The binder covers a surface of a Chloroflexota histidine kinase made up of a largely nonpolar helix face, the neighboring strand, and loops bearing polar and aromatic side chains. All complex structures here are predicted, and every effect on binding is judged from those models rather than measured.

Target sequence: MSTRLYPNPSPTGTDDSHKSVSTATAGNTNRLSSIKDASVLVVEDNVANFVLIARLLGYMGIHCEWKTSGYEVVEYAHTLPRLDLILLDIRLPYEDGYGALKKIRSSPLLKDTRVVAVTAEASSEQMNKARAAGFDGFLGKPIDPDRFPDQVQRILAGEPVWELS

The starting design, a 70-residue minibinder with two helices, is the first reference: MGPKARKYYQESEALMKKYWRKLDATIDYDGPPSEKLYAKIELDPAEMAKIHAERTKEGRRIIAEEEAAQ

The predicted pose of the binder on its target:
């Protein structure tokens, strides 16, 4: 019970050498020895959609963080001791996922972080737009519980995943 | 984003995170994988859809109000 992602996570419990490794700030994905060492930020304003994703990540043993908007997403991400993937809903209130992506790419610490679009507007046109904007992947909603674990593993392994459903 | 919309989204985010903490504490991640991950979460899908719809409606209203005042 105690090892699961919680809404108020201290960044610490599972990483006993976080000072020496995490502060290197180099591309940490090259040092990922297991997907269970990964940390994923989910930017999603729909509770049901987030809960599905968070449960799936939790069963995979992957640490999960939550923002409900793109507002201050860069500032929040900077507080995290490790961040390997951002799952970013394109349809967000106020500032859509494209605006959030621009801010992420403008941050020297986050510019190379994988950002995968997640959207109910999953069409080839929207996928092409996301690719042109600089997303690293694309997942359609609703998230499929039978496929999502494999999709995440492939993304964390560096594989491009561009799937409409 | 104006200050009213910012405050609204921050407060609703805190409420949503509180809801998630309660649910997450009930999940046995060390047990067998759920055969139907969606079918037996404590969240009532209808109640969650209602919460989401209201948050979306109210957030849009506040944003429009602030934009009209500029």
């Amino acid at each position: 019970m105690s090892t699961r992602l919680y809404p108020n996570p201290s960044p610490t419990g599972t990483d006993d050498s976080h000072k020496s490794v995490s502060t290197a700030t180099a591309g940490n994905t090259n040092r990922l020895s297991s997907i269970k060492d990964a940390s994923v930020l989910v930017v999603e304003d729909n509770v049901a959609n987030f809960v599905l994703i968070a449960r799936l990540l939790g069963y995979m043993g992957i640490h999960c963080e939550w923002k409900t908007s793109g507002y201050e997403v860069v500032e929040y991400a900077h507080t995290l001791p490790r961040l390997d993937l951002i799952l970013l809903d394109i349809r967000l209130p106020y500032e859509d996922g494209y605006g959030a992506l621009k801010k992420i790419r403008s941050s020297p610490l986050l510019k190379d972080t994988r950002v995968v679009a997640v959207t109910a507007e999953a069409s080839s046109e929207q996928m092409n737009k996301a690719r042109a904007a600089g997303f690293d992947g694309f997942l359609g909603k609703p998230i499929d519980p039978d496929r999502f674990p494999d999709q995440v593993q492939r993304i964390l392994a560096g594989e491009p995943v561009w799937e409409l459903s | 984003m104006g200050p009213k919309a910012r405050k609204y989204y921050q407060e609703s985010e805190a409420l949503m995170k509180k809801y998630w903490r309660k649910l997450d504490a009930t999940i046995d991640y060390d047990g067998p994988p759920s055969e139907k991950l969606y079918a037996k979460i404590e969240l009532d899908p209808a109640e969650m859809a209602k919460i989401h719809a209201e948050r979306t409606k109210e957030g849009r209203r506040i944003i429009a109000e602030e934009e009209a005042a500029q």

The first mutant, I27D, replaces a binder loop isoleucine that rests against target Arg55 and Tyr59. Computationally, the binder carrying it binds less well than the reference. No reliable pose emerges, but the site probably prefers a nonpolar side chain to a short carboxylate, despite the nearby arginine.

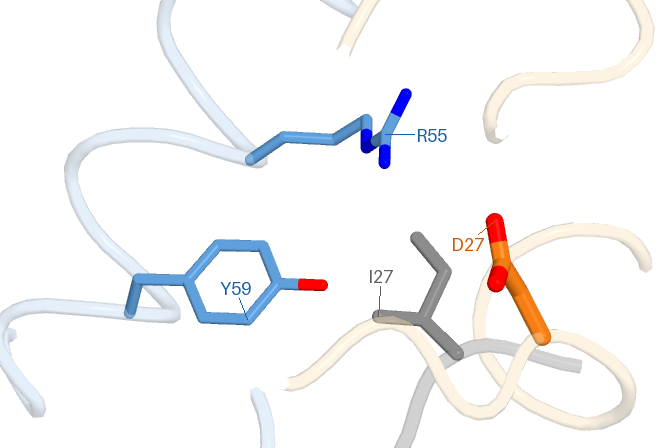
I27D laid onto the reference pose beside target Arg55 and Tyr59, with the old side chain gray, the new one orange and target residues blue. These views use one predicted model apiece and draw its polar contacts as dashes; a bond that most other predictions lack is treated as absent in the text.

R55Q changes the binder's own Arg55, which hydrogen-bonds to target Thr68 from the second helix. On assessment, the mutant is predicted to perform like the reference. Glutamine makes no lasting contact, suggesting that this bond is dispensable.

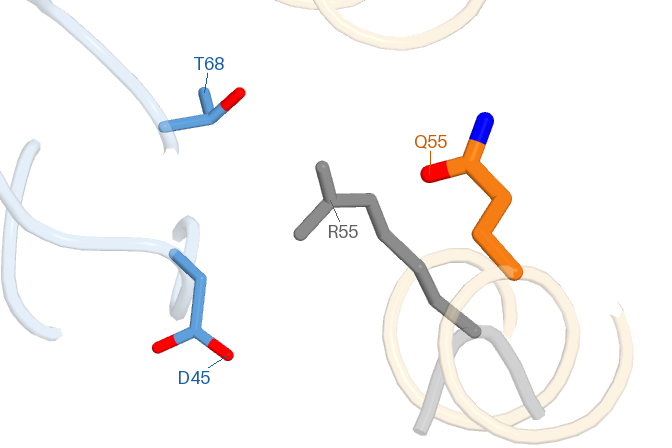
R55Q with target Asp45 and Thr68.

D30Q alters a binder loop aspartate that has no persistent target contact. Model output indicates essentially unaltered binding. Glutamine also stays free of the target, so the negative charge seems unnecessary.

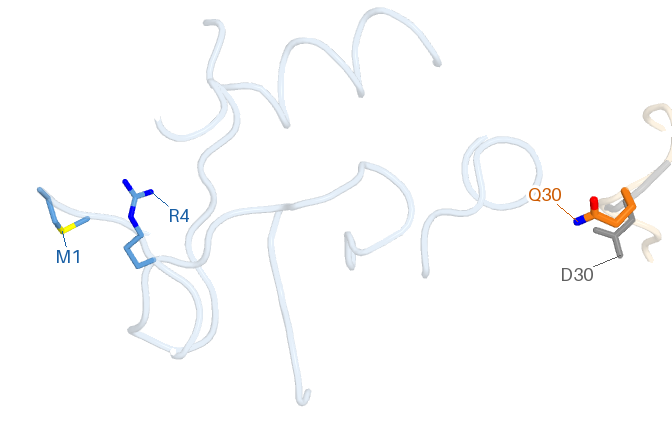
D30Q with target Met1 and Arg4.

E13D/D24A changes the binder's first helix. Glu13 forms a salt bridge with target Lys67 and hydrogen-bonds to the side chain and backbone of target Thr68, while Asp24 has no regular partner. The computed binding compares unfavorably with the reference, and the mutant cannot be placed with confidence. Aspartate, one methylene shorter, may not reach Glu13's partners, although D24A could also contribute.

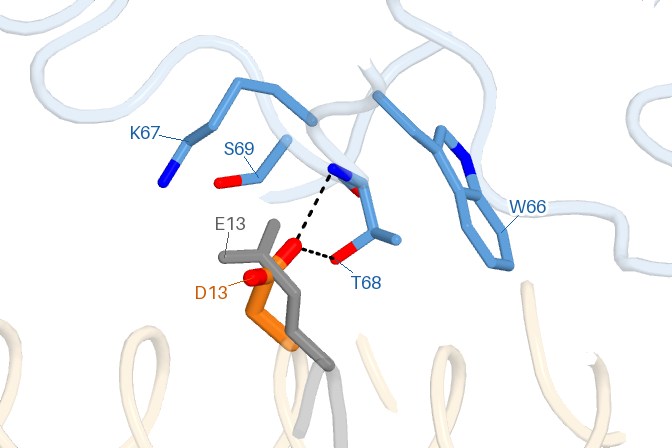
E13D with target Trp66, Lys67, Thr68 and Ser69.

D30I returns to the binder's unengaged loop aspartate. This mutant is predicted to underperform the reference. Its pose is uncertain, and contacts offer no explanation. Since glutamine is tolerated, a hydrophobic, beta-branched residue may disturb the loop's shape.

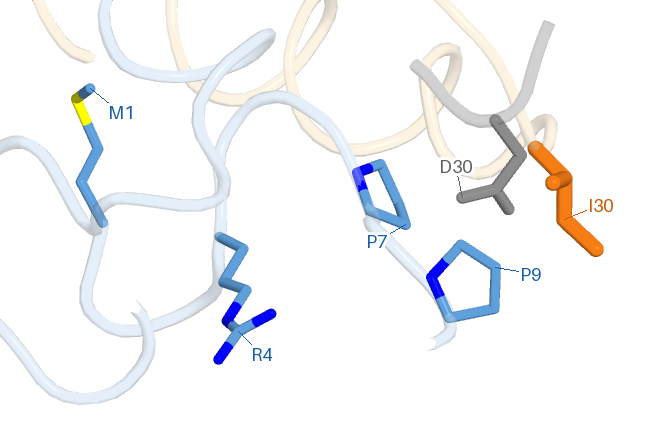
D30I with target Met1, Arg4, Pro7 and Pro9.

Y38E replaces a tyrosine in the binder's second helix that lies against target Leu52. The model reports improved binding, and the mutant becomes the reference. Glu38 only grazes target Arg55, but an acid near that positive charge plausibly suits the site better than an aromatic ring.

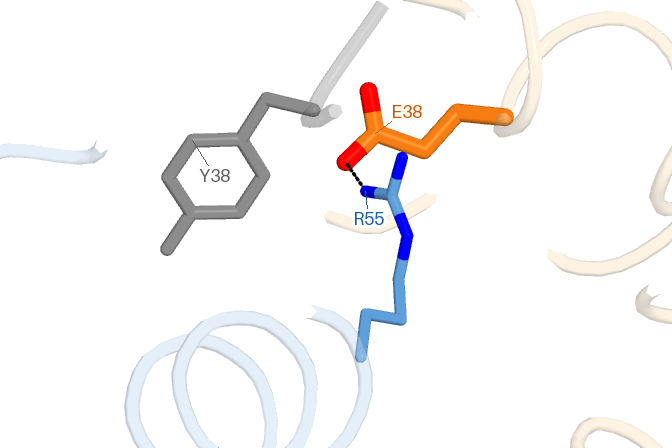
Y38E with target Arg55, the earlier binder laid onto the mutant's pose.

Q10N/E38F changes two lightly engaged binder residues: Gln10, in the first helix, brushes target Glu72, as Glu38 does target Arg55. Computationally, this binder fares worse than the reference. Asn10 holds no contact, and Phe38 only skims target Ala48 and Val51. Losing the acid may matter, as may shortening the amide, but the effects cannot be separated.

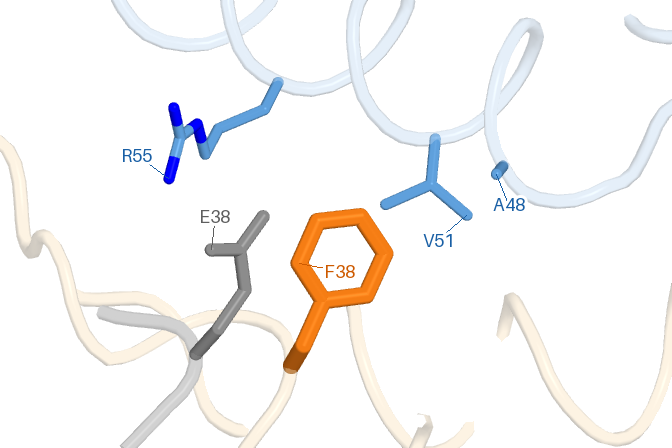
E38F with target Ala48, Val51 and Arg55.

D28N neutralizes a binder loop aspartate in marginal contact with target Tyr59. Assessment puts its predicted binding below the reference. Asn28 has no stable partner, and contacts shift elsewhere: binder Tyr19, Leu23 and Ile27 lose packing, while Gln10 and Met48 gain contacts. The charge may help position the loop, though the cause is unclear.

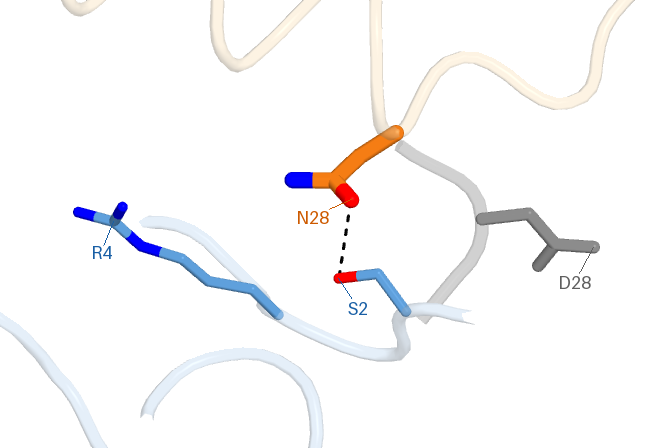
D28N with target Ser2 and Arg4.

K17R replaces a lysine in the binder's first helix that leans on target Trp66 and hydrogen-bonds to its backbone. Model output shows improved binding, so K17R joins Y38E in the reference. Arg17 keeps the backbone bond and adds packing and a hydrogen bond with target Tyr76. Its longer reach and extra donors probably outweigh the like charge of nearby target Lys67. Elsewhere, binder Gln10 gains a bond to target Glu72, while binder His52 loses packing on target Asp45.

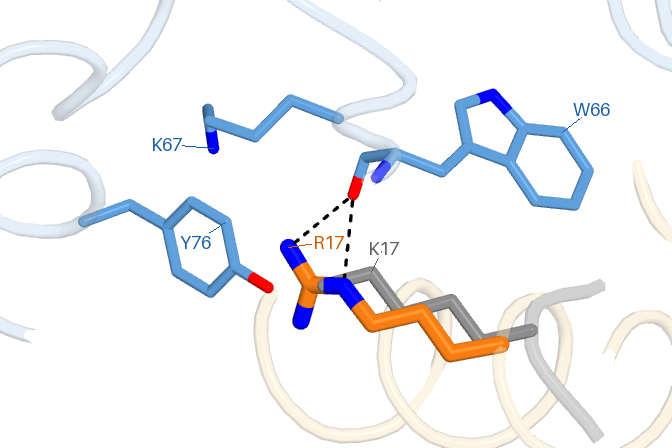
K17R with target Trp66, Lys67 and Tyr76.

D30S puts serine in place of binder Asp30, which still lacks a target partner. Its computed binding is comparable to the reference. Serine likewise makes no consistent contact, fitting the idea that this position accepts polar residues of different sizes.

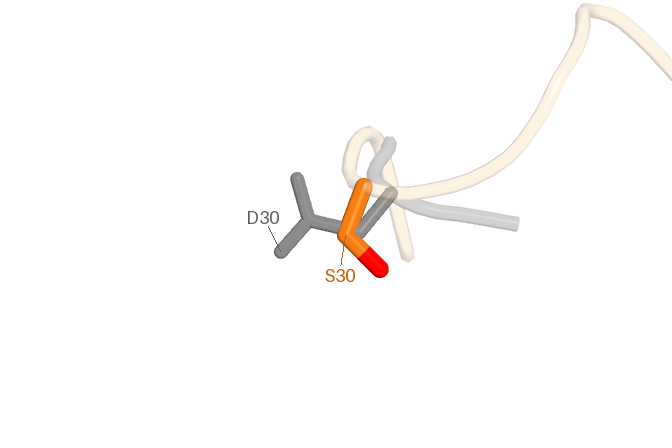
D30S, with no target residue close enough to draw.

A49L enlarges an alanine in the binder's second helix that sits against target Val47. The mutant is predicted to fall far short of the reference. Leu49 loses that packing and only brushes target Asn46, while binder Tyr9 loses target Ser69. There is probably room for little more than a methyl group, so leucine shifts the binder.

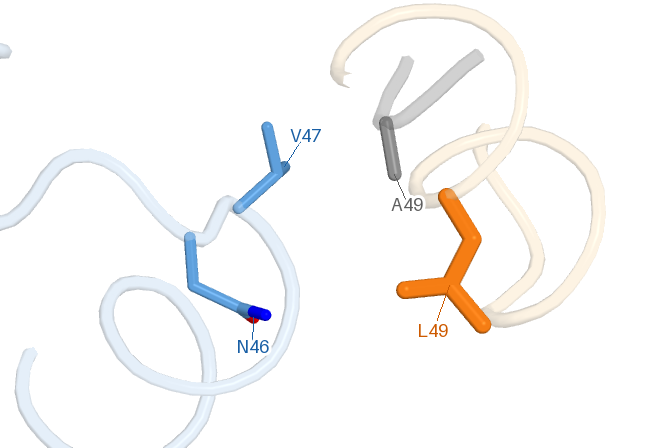
A49L with target Asn46 and Val47.

R17F replaces the binder arginine that bonds to target Tyr76 and the Trp66 backbone. The model reports severely impaired binding. Phe17 lies against Trp66 but can make neither hydrogen bond. Lysine and arginine both reach that backbone, so a long donor seems to matter more here than aromatic packing.

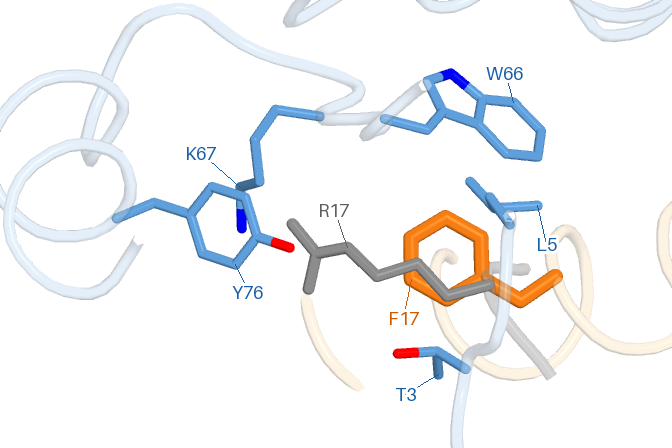
R17F with target Thr3, Leu5, Trp66, Lys67 and Tyr76.

G31K adds a side chain to a binder loop glycine that just reaches target Tyr59. Computationally, it binds about as well as the reference. Lys31 touches Tyr59 just as faintly. Binder Ile27 and Ser34 lose their contacts with that tyrosine, which suggests these contribute little.

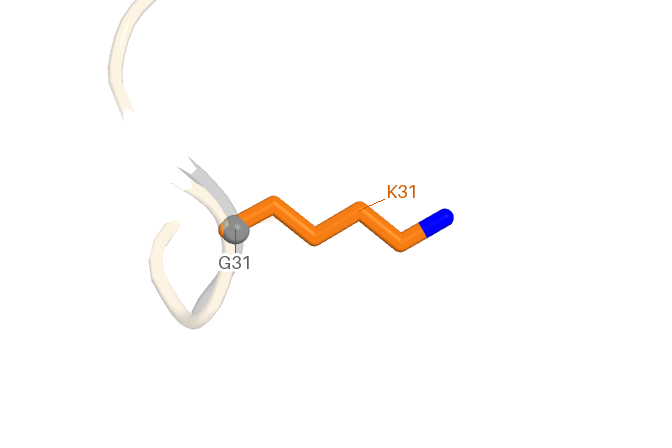
G31K, with no target residue near enough to show.

Y9R/P45T changes both binder helices. In the first, Tyr9 hydrogen-bonds to target Lys67 and Ser69 and rests on Ser69, Tyr71 and Tyr94; in the second, Pro45 meets target Val51. The mutant is predicted to outperform the reference by a wide margin, and takes its place. Arg9 lies against target Tyr71 and forms a salt bridge with Glu72, though near the like charge of Lys67. Thr45 spans target Val47, Ala48 and Val51, while target Arg55 gains a salt bridge from binder Glu38 and packing from Ile41. Replacing proline may regularize the helix and seat it better, but this mutant alone cannot apportion the credit.

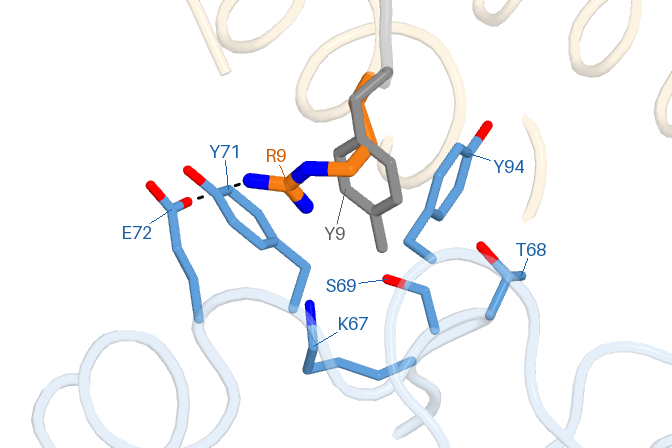
Y9R with target Lys67, Thr68, Ser69, Tyr71, Glu72 and Tyr94.

R9Y restores the binder's tyrosine while keeping Thr45, removing the arginine that contacts target Tyr71 and Glu72. Modelled binding is essentially unchanged, and the reference keeps Arg9. Tyr9 recovers its earlier contacts, so either residue appears to serve, pointing to P45T as the main source of the preceding gain.

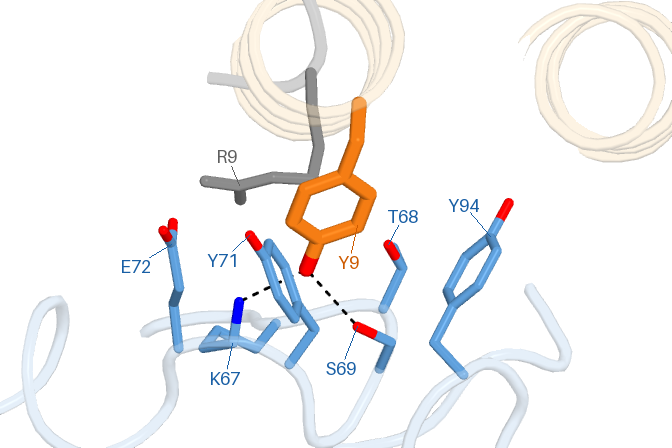
R9Y with target Lys67, Thr68, Ser69, Tyr71, Glu72 and Tyr94.

Y29A/I41R changes the binder's loop Tyr29, which covers target Arg55, Gly58 and Tyr59, and its second-helix Ile41, which also rests on that arginine. Computationally, this binder compares very unfavorably with the reference. Ala29 loses hold of the target, and Arg41 hydrogen-bonds to target Tyr59 but sits close to target Arg55. Lost packing and charge repulsion are both plausible causes, and neither is isolated.

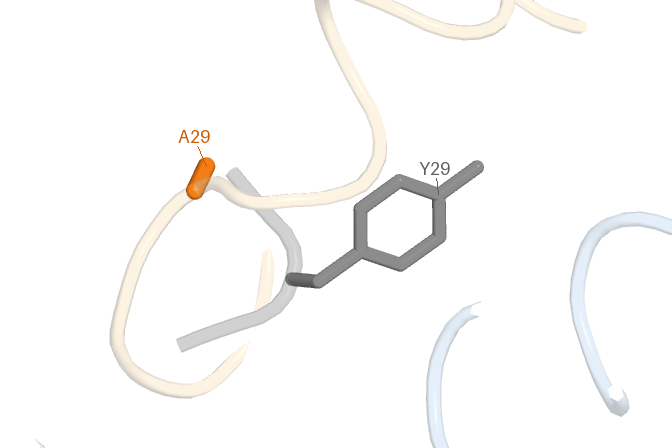
Y29A, the earlier binder laid onto the mutant's pose, with no target residue close enough to draw.

The best design carries Y9R/K17R/Y38E/P45T. It has a confidently modelled interface and is predicted to bind far better than the start.

Final sequence: MGPKARKYRQESEALMRKYWRKLDATIDYDGPPSEKLEAKIELDTAEMAKIHAERTKEGRRIIAEEEAAQ

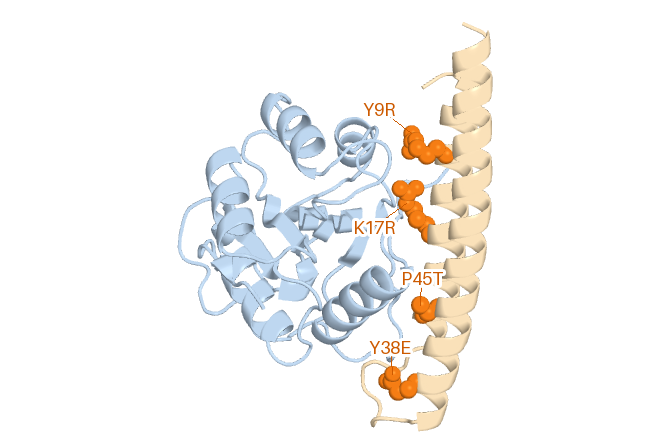
The whole final complex, with the target pale blue, the binder pale orange and side chains that differ from the start as orange spheres.

Along the target's strand and adjoining loop, the predictions favor long polar side chains: glutamate at binder position 13 for target Lys67 and Thr68, and arginine at 17 for target Tyr76 and the Trp66 backbone. Binder position 9 accepts arginine or tyrosine. On the nonpolar helix face, they favor compact residues, with binder Thr45 and Ala49 against target Val47. Binder Trp20 covers target Phe50, Val51, Ala54 and Trp66, and binder Met16 and Met48 add packing, though no mutant tests these three. Around target Arg55, the preferred arrangement combines packing from binder Ile27, Tyr29 and Ile41 with an acid at 38.

The predictions argue against bulk at binder position 49, phenylalanine at 17, aspartate at 27, asparagine at 28 and isoleucine at 30. Less certainly, because the evidence comes from paired mutations, they also disfavor shortening binder Glu13, removing the Tyr29 ring and placing a positive charge beside target Arg55.